# Designing a minibinder against an anti-sigma factor

The target, an Actinomycetota anti-sigma factor or possibly one domain of it: MSEPVTLRFPAHASNVALARTTAATLAARLDFTIDQVEDARLAIDEAVSHLITGGDELITCSFTLSDTELRMVVTSTAEHAALPDPEGFGWIVMRALVDDVRAEDIDGLVTLTLLMRGLEPAGA

The starting binder, 87 residues long: SKELREKQRELYGKVKEFVKKIKKVFGSDDDESAEKLRELYLKNIPEAKEYGNELLDLVKEYGKAEDEKEKIEIIEKILIALEKLLS

The site has two chemical characters. Target residues D35, E38, D39, D45 and E46 form an acidic stretch around L42, while F89, I92, V93, A96 and L97 offer a hydrophobic surface, with D99 nearby. The binder meets them with three helices and a loop.

All structures and outcomes here are computational predictions, with no experiment behind them. Each variant is made from the best design so far, called the parent, and compared with it.

## 1. V19Y/S28E/S33L

Problem: V19 in binder helix 1 rests against target L42 and V93. In the loop, S28 makes a backbone hydrogen bond with target R41, and S33 grazes target D45 and S49. What do larger side chains do?

Solution: The variant ranks far lower and cannot be placed reliably on the target. Tyrosine may overfill the valine's space, though the loop substitutions could also contribute.

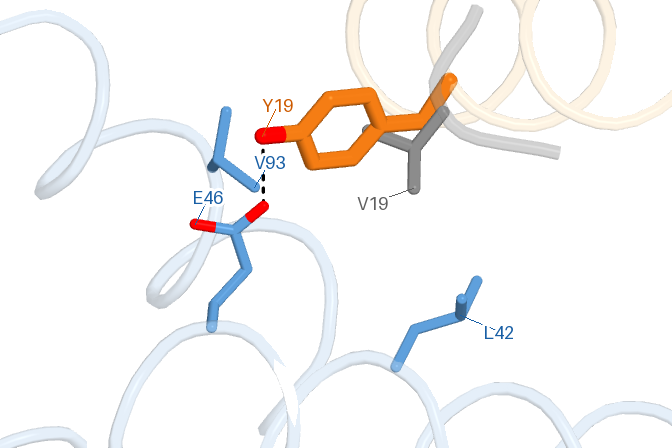
V19Y beside target L42, E46 and V93, with the old side chain gray, the new one orange and target residues blue. Here and below, any dashes link polar atoms that lie close in one sampled model; the text counts only contacts that most of the models share.

## 2. K20A/K23R/R38V

Problem: All three binder residues form salt bridges: K20 with target D35 and D39, K23 with D45, and R38 with E46. R38, in helix 2, also touches target F89. How does the variant fare?

Solution: The predicted effect is strongly negative, leaving no dependable model of the complex. Shortening the side chains at 20 and 38 plausibly removes useful contact.

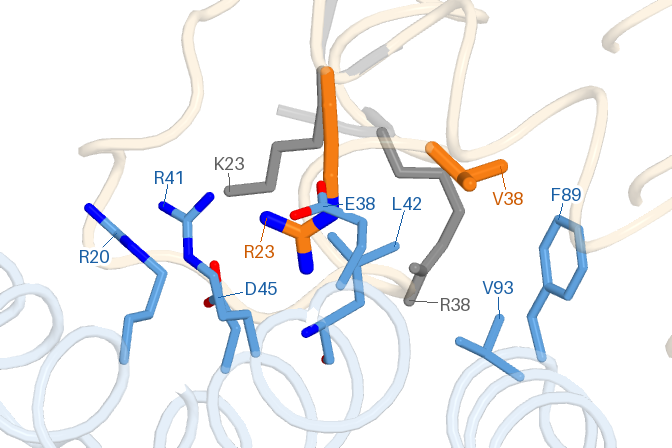
R38V and K23R overlaid on the parent's pose, near target L42, D45 and F89.

## 3. K23D/E32Y

Problem: Binder K23 pairs with target D45 but lies near the positive target R20, which loop residue E32 brushes. What follows a charge reversal and a new tyrosine?

Solution: The ranking is essentially unchanged, and the parent stays. D23 pairs with target R41 and still touches target L42, while Y32 makes a backbone hydrogen bond with R20. These contacts may offset the lost bridge.

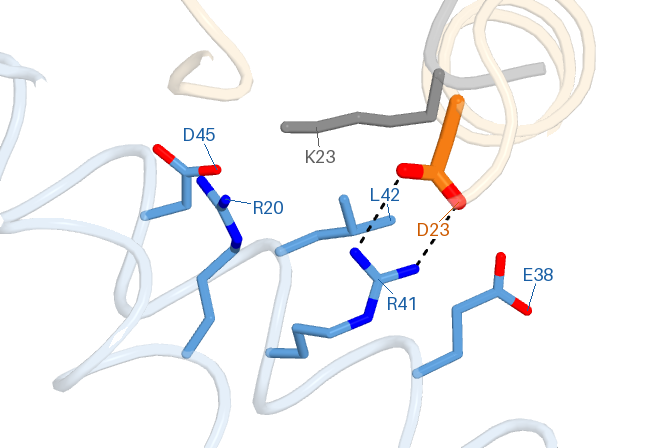
K23D among target R20, E38, R41, L42 and D45.

## 4. V15Y/E35Q

Problem: V15 in binder helix 1 nestles against target I92, V93 and A96; E35 in helix 2 skims target S49. How do tyrosine and glutamine compare?

Solution: They make a much poorer predicted binder, with no settled placement. Crowding by tyrosine is a reasonable guess, though its effect is not isolated.

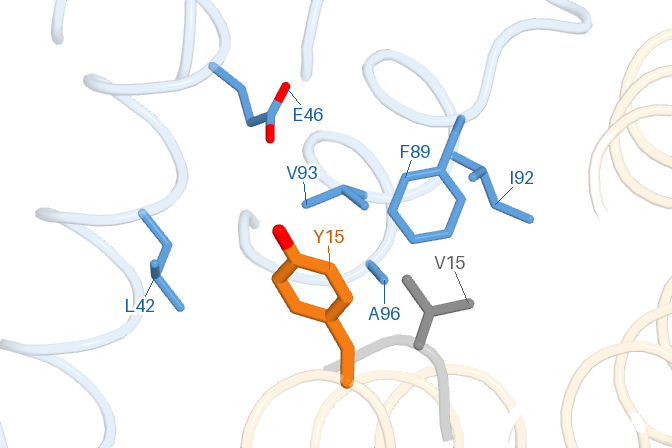
V15Y with target F89, I92, V93 and A96.

## 5. Y12Q/K16Y/K64H

Problem: Binder Y12 lies against target R95 and A96, K16 bridges to target D35 and D39, and K64 in helix 3 touches target E87. What happens when all three change?

Solution: The design ranks far lower, and its position becomes uncertain. Removing the positive charge opposite two aspartates is one likely cost.

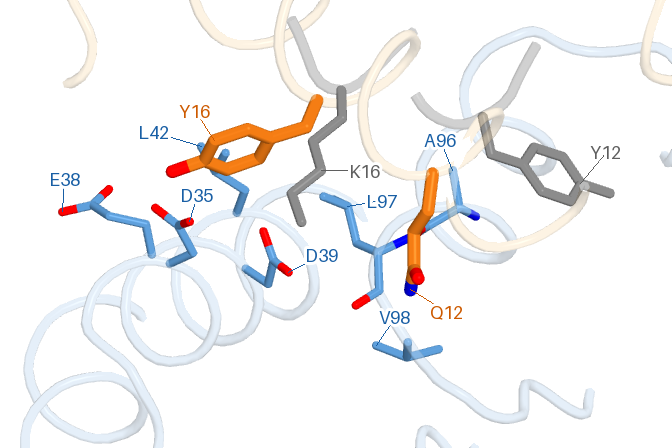
K16Y and Y12Q near target D35, D39, A96 and L97.

## 6. E10I/E17A

Problem: Neither of these glutamates in binder helix 1 contacts the target consistently. What do nonpolar replacements do?

Solution: The predicted effect is neutral, so neither is kept. The new residues also lack lasting target contacts, which probably explains it.

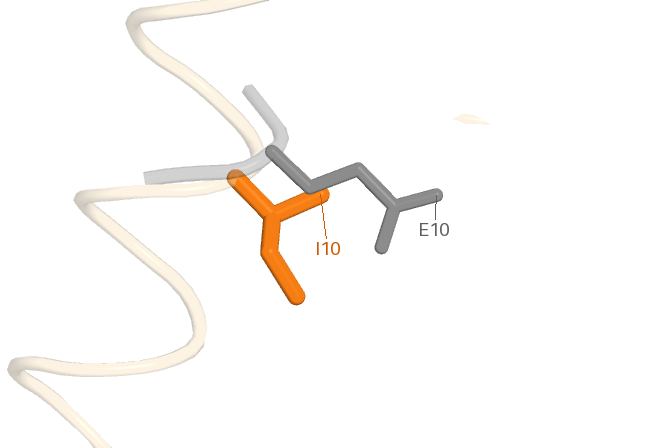
E10I, with no target residue close enough to draw.

## 7. K16N/A34L/R38K

Problem: Binder K16 pairs with target D35 and D39, and R38 with target E46. A34 in helix 2 sits against target D45 and E46. Where does this combination rank?

Solution: Far lower than the parent, with no trustworthy arrangement of the chains. Asparagine gives up a charge and leucine adds bulk at a close approach; either could be responsible, as could lysine.

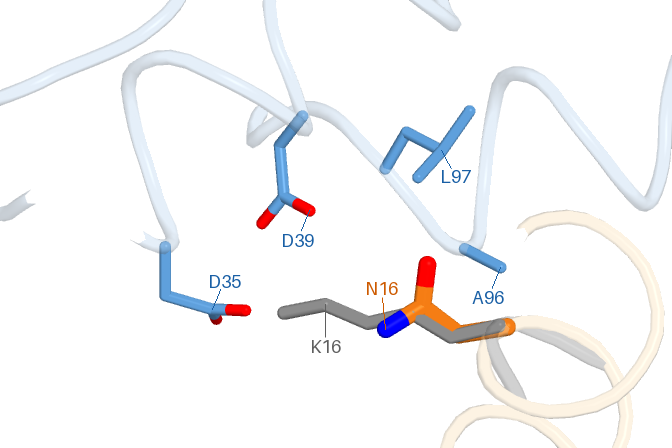
K16N overlaid on the parent's pose, beside target D35, D39, A96 and L97.

## 8. K20L/D29W

Problem: Binder K20 bridges to target D35 and D39, while loop residue D29 just reaches target R20 and R41. How do hydrophobic replacements perform?

Solution: They give a far poorer predicted binder whose orientation is unresolved. Leucine may suit these acidic neighbours badly, or tryptophan may disturb the loop.

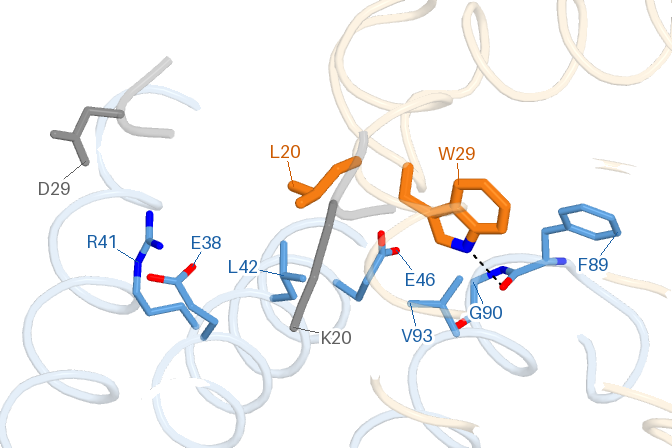
K20L and D29W with target E38, R41, L42 and F89.

## 9. Y12M/K23Q/S33Q

Problem: Binder Y12 contacts target R95 and A96, K23 pairs with target D45, and S33 lightly meets D45 and S49. What is the effect of three flexible, uncharged side chains?

Solution: The predicted effect is sharply negative. No reliable complex emerges, and the contacts do not single out a cause.

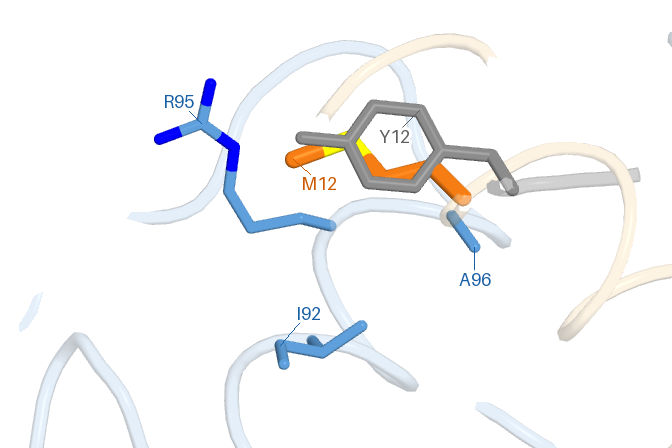
Y12M beside target I92, R95 and A96.

## 10. A34T/L42Q

Problem: Binder A34 makes a backbone hydrogen bond with target D45 and touches E46. The binder's own L42, also in helix 2, has no regular target contact. What if both become polar?

Solution: The variant ranks much lower and lacks a convincing placement. Branched threonine might crowd the interface, or glutamine might unsettle the binder's fold.

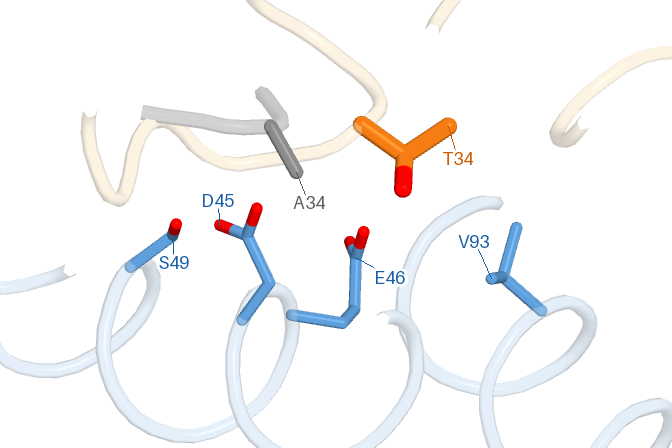
A34T overlaid on the parent's pose, near target D45, E46, S49 and V93.

## 11. V15I/R38K

Problem: Binder V15 meets target I92, V93 and A96, and R38 meets target E46 and F89. What comes of two conservative substitutions?

Solution: A much poorer predicted binder results, with no well-defined position. Position 15 may have little spare room, or lysine may cover F89 less well than arginine's flat end does.

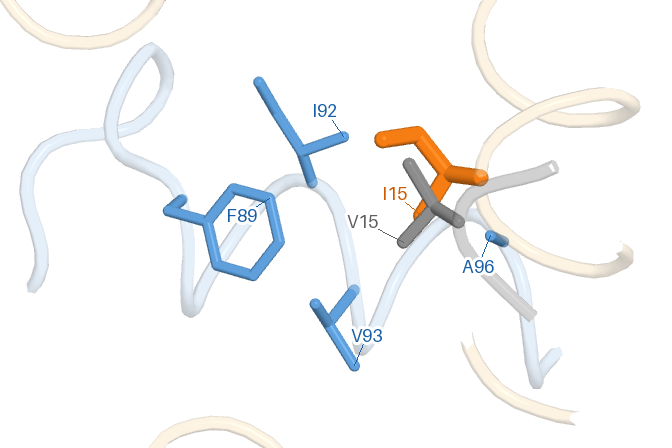
V15I among target F89, I92, V93 and A96.

## 12. K7Y/Y62E/K64D

Problem: Binder K7 has no persistent target contact; in helix 3, Y62 leans on target I92 and K64 on target E87. How does the ranking respond?

Solution: The variant falls far below the parent, and its docking is uncertain. Acidic groups beside hydrophobic I92 and negative E87 are plausibly unfavourable.

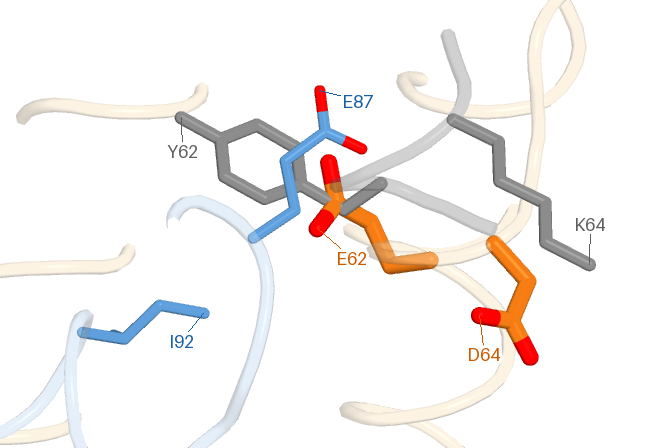
Y62E and K64D with target E87 and I92.

## 13. K23E/L42Y

Problem: Binder K23 touches target L42 and pairs with D45, whereas binder L42 has no steady partner on the target. What do glutamate and tyrosine bring?

Solution: The predicted effect is strongly negative, without a dependable pose. Since a variant with aspartate at 23 holds its rank, charge reversal alone seems insufficient; glutamate's length or the tyrosine may matter.

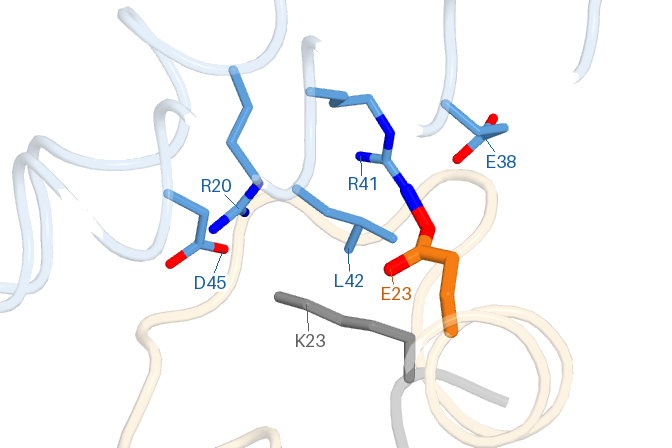
K23E among target R20, E38, R41, L42 and D45.

## 14. K16R/R38F

Problem: Binder K16 bridges to target D35 and D39 and touches L97. Binder R38 bridges to target E46 and touches F89. What if one keeps its charge and the other turns aromatic?

Solution: The variant ranks far higher and becomes the parent. R16 pairs with target D39 and hydrogen-bonds to the A96 backbone, while F38 keeps the F89 contact without the salt bridge. Binder L11 now reaches target I92, and A34's backbone hydrogen bond moves from D45 to E46. Arginine's extra hydrogen-bond donors and aromatic packing against F89 may both help; neither is tested alone.

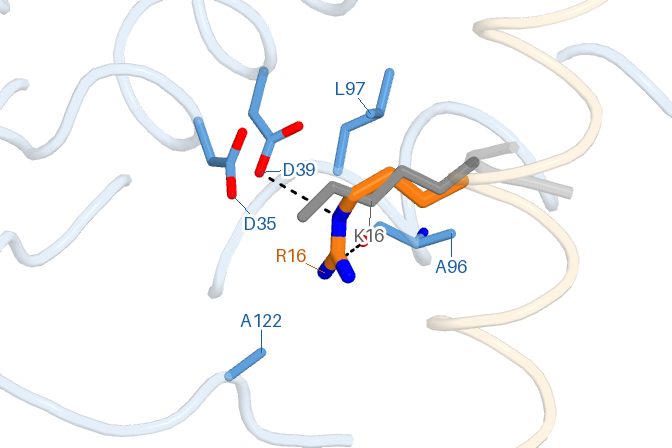
K16R beside target D35, D39, A96 and L97.

## 15. Y12R/F18Y/L55F

Problem: In this parent, Y12 hydrogen-bonds to target R95 and rests on R95 and A96. Binder F18 contacts target F89, which L55 in helix 3 only grazes. How does this trio compare?

Solution: It is a better predicted binder, and all three substitutions carry forward. The pose shifts: R12 pairs with target D99, touches D39 and L97, and hydrogen-bonds to the backbones of A96 and V98. Y18 stays against target F89, F55 meets F89 and I92, and binder R16 gains contact with target D35 and E38, although K20 loses its bridge to D39. The gain may reflect arginine's polar network, fuller hydrophobic packing, or both.

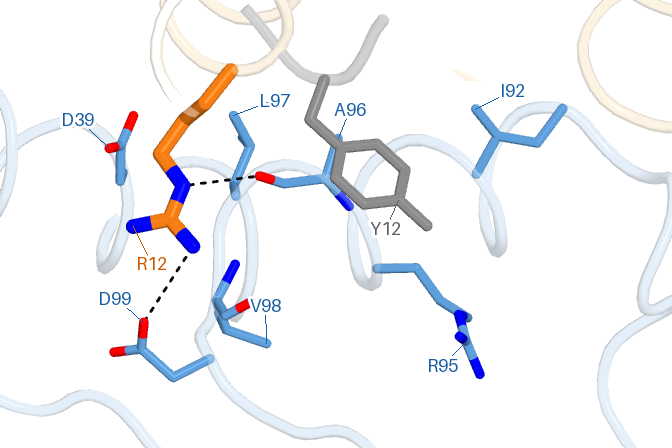
Y12R with target D39, R95, A96, V98 and D99.

## 16. R12F/R16K

Problem: Binder R12 engages target D99 and the nearby backbone, and R16 pairs with target D35 and D39. What happens with phenylalanine and lysine?

Solution: The predicted effect is large and negative. In a shifted pose, F12 lies against target I92, R95 and A96, K16 bridges only to D39, and binder Y18 leaves target F89. Phenylalanine's side chain cannot supply arginine's hydrogen bonds or charge, which probably contributes.

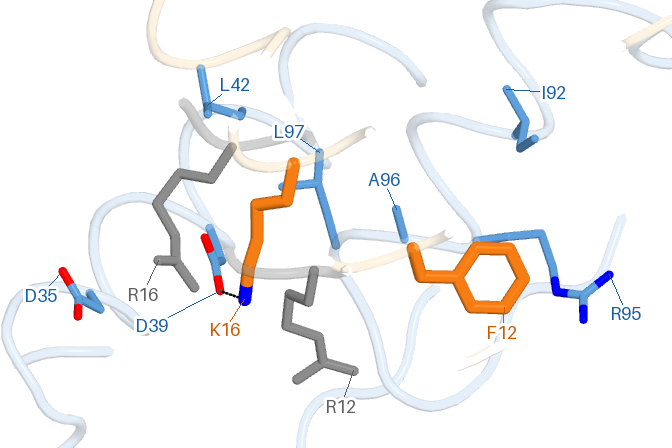
R16K and R12F near target D35, D39, I92, R95 and A96.

## 17. R12F/A34I/E35H

Problem: Binder R12 pairs with target D99. Binder A34 and E35 make backbone hydrogen bonds with target E46; E35 also bonds to the target G90 backbone, though its charge sits near E46's. Where does the variant land?

Solution: It ranks much lower, with no secure placement. Losing the R12 network or crowding position 34 could outweigh any relief of repulsion.

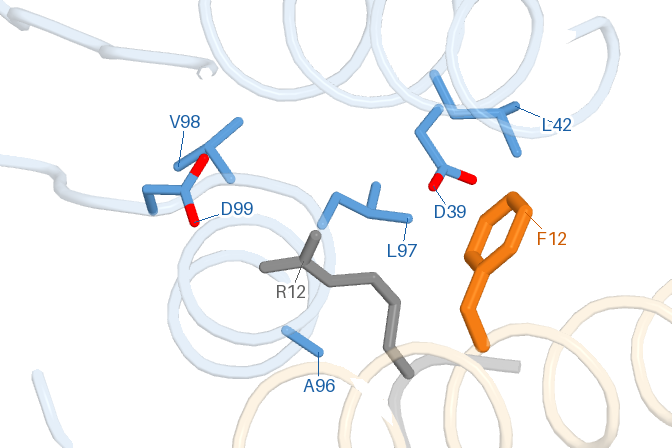
R12F with target D39, A96, L97, V98 and D99.

## 18. R12Y/R16K/E35K

Problem: Binder R12 and R16, which bridge to target aspartates, return to their starting identities, while E35 turns positive beside target E46. What is the net effect?

Solution: This is a far poorer predicted binder, and its interface cannot be modelled reliably. Any attraction to E46 apparently fails to compensate for the two arginines, and K35 could itself be disruptive.

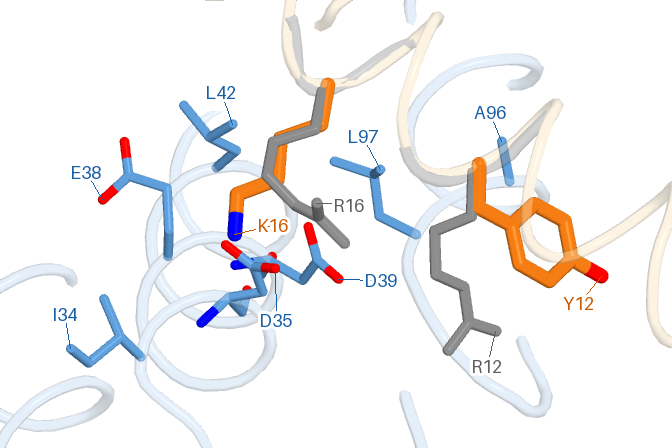
R12Y and R16K overlaid on the parent's pose, near target D35, E38, D39 and L97.

## 19. R12F/D31K/S33K

Problem: Binder R12 reaches target D99. In the loop, D31 brushes target A13 and R20, and S33 brushes target E46 and S49. What do phenylalanine and two lysines do?

Solution: The variant ranks far lower, with its pose in doubt. Every variant that replaces R12 fares badly, suggesting that it matters, though each carries other substitutions.

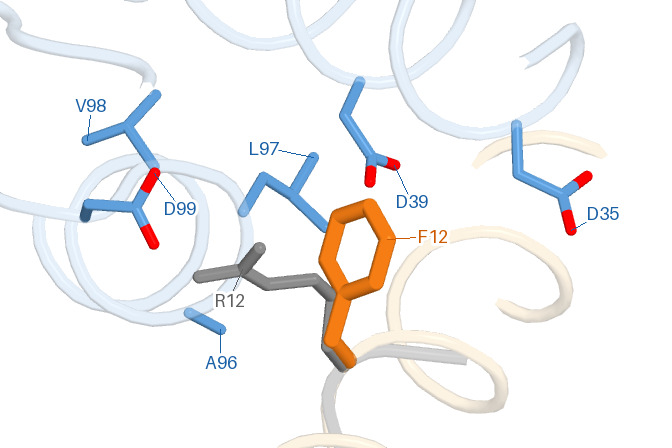
R12F overlaid on the parent's pose, beside target D39, A96, V98 and D99.

## What the target wants

The best design carries Y12R/K16R/F18Y/R38F/L55F, from variants 14 and 15. It ranks far higher than the start, and its interface is predicted with confidence.

Its sequence: SKELREKQRELRGKVREYVKKIKKVFGSDDDESAEKLFELYLKNIPEAKEYGNEFLDLVKEYGKAEDEKEKIEIIEKILIALEKLLS

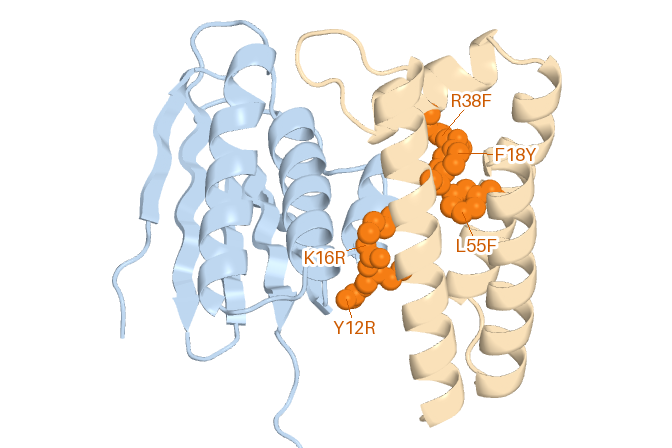
The final complex, with the target pale blue, the binder pale orange and side chains that differ from the start as orange spheres.

The predictions favor arginine at binder positions 12 and 16, where it pairs with target D99, D35 and D39 and, from position 12, bonds to the backbone of A96 and V98. They also favor aromatic rings at binder 18, 38 and 55 around target F89, with F55 and V59 covering target I92. These substitutions arrive in groups, so their individual shares remain unknown.

Between them, the predictions favor compact side chains: binder V15 and V19 against the hydrophobic surface around target V93, and A34 where helix 2 approaches target E46. Binder positions 10, 17, 23 and 32 accept at least some substitutions without a clear gain.

The predictions argue against enlarging binder 15, 19 or 34, removing the positive charge at 12, 16 or 20, and placing acids opposite target E87 and I92. Keeping a charge is no guarantee of keeping predicted binding: both variants with lysine at 38 rank far lower, while the best design gives up that salt bridge entirely.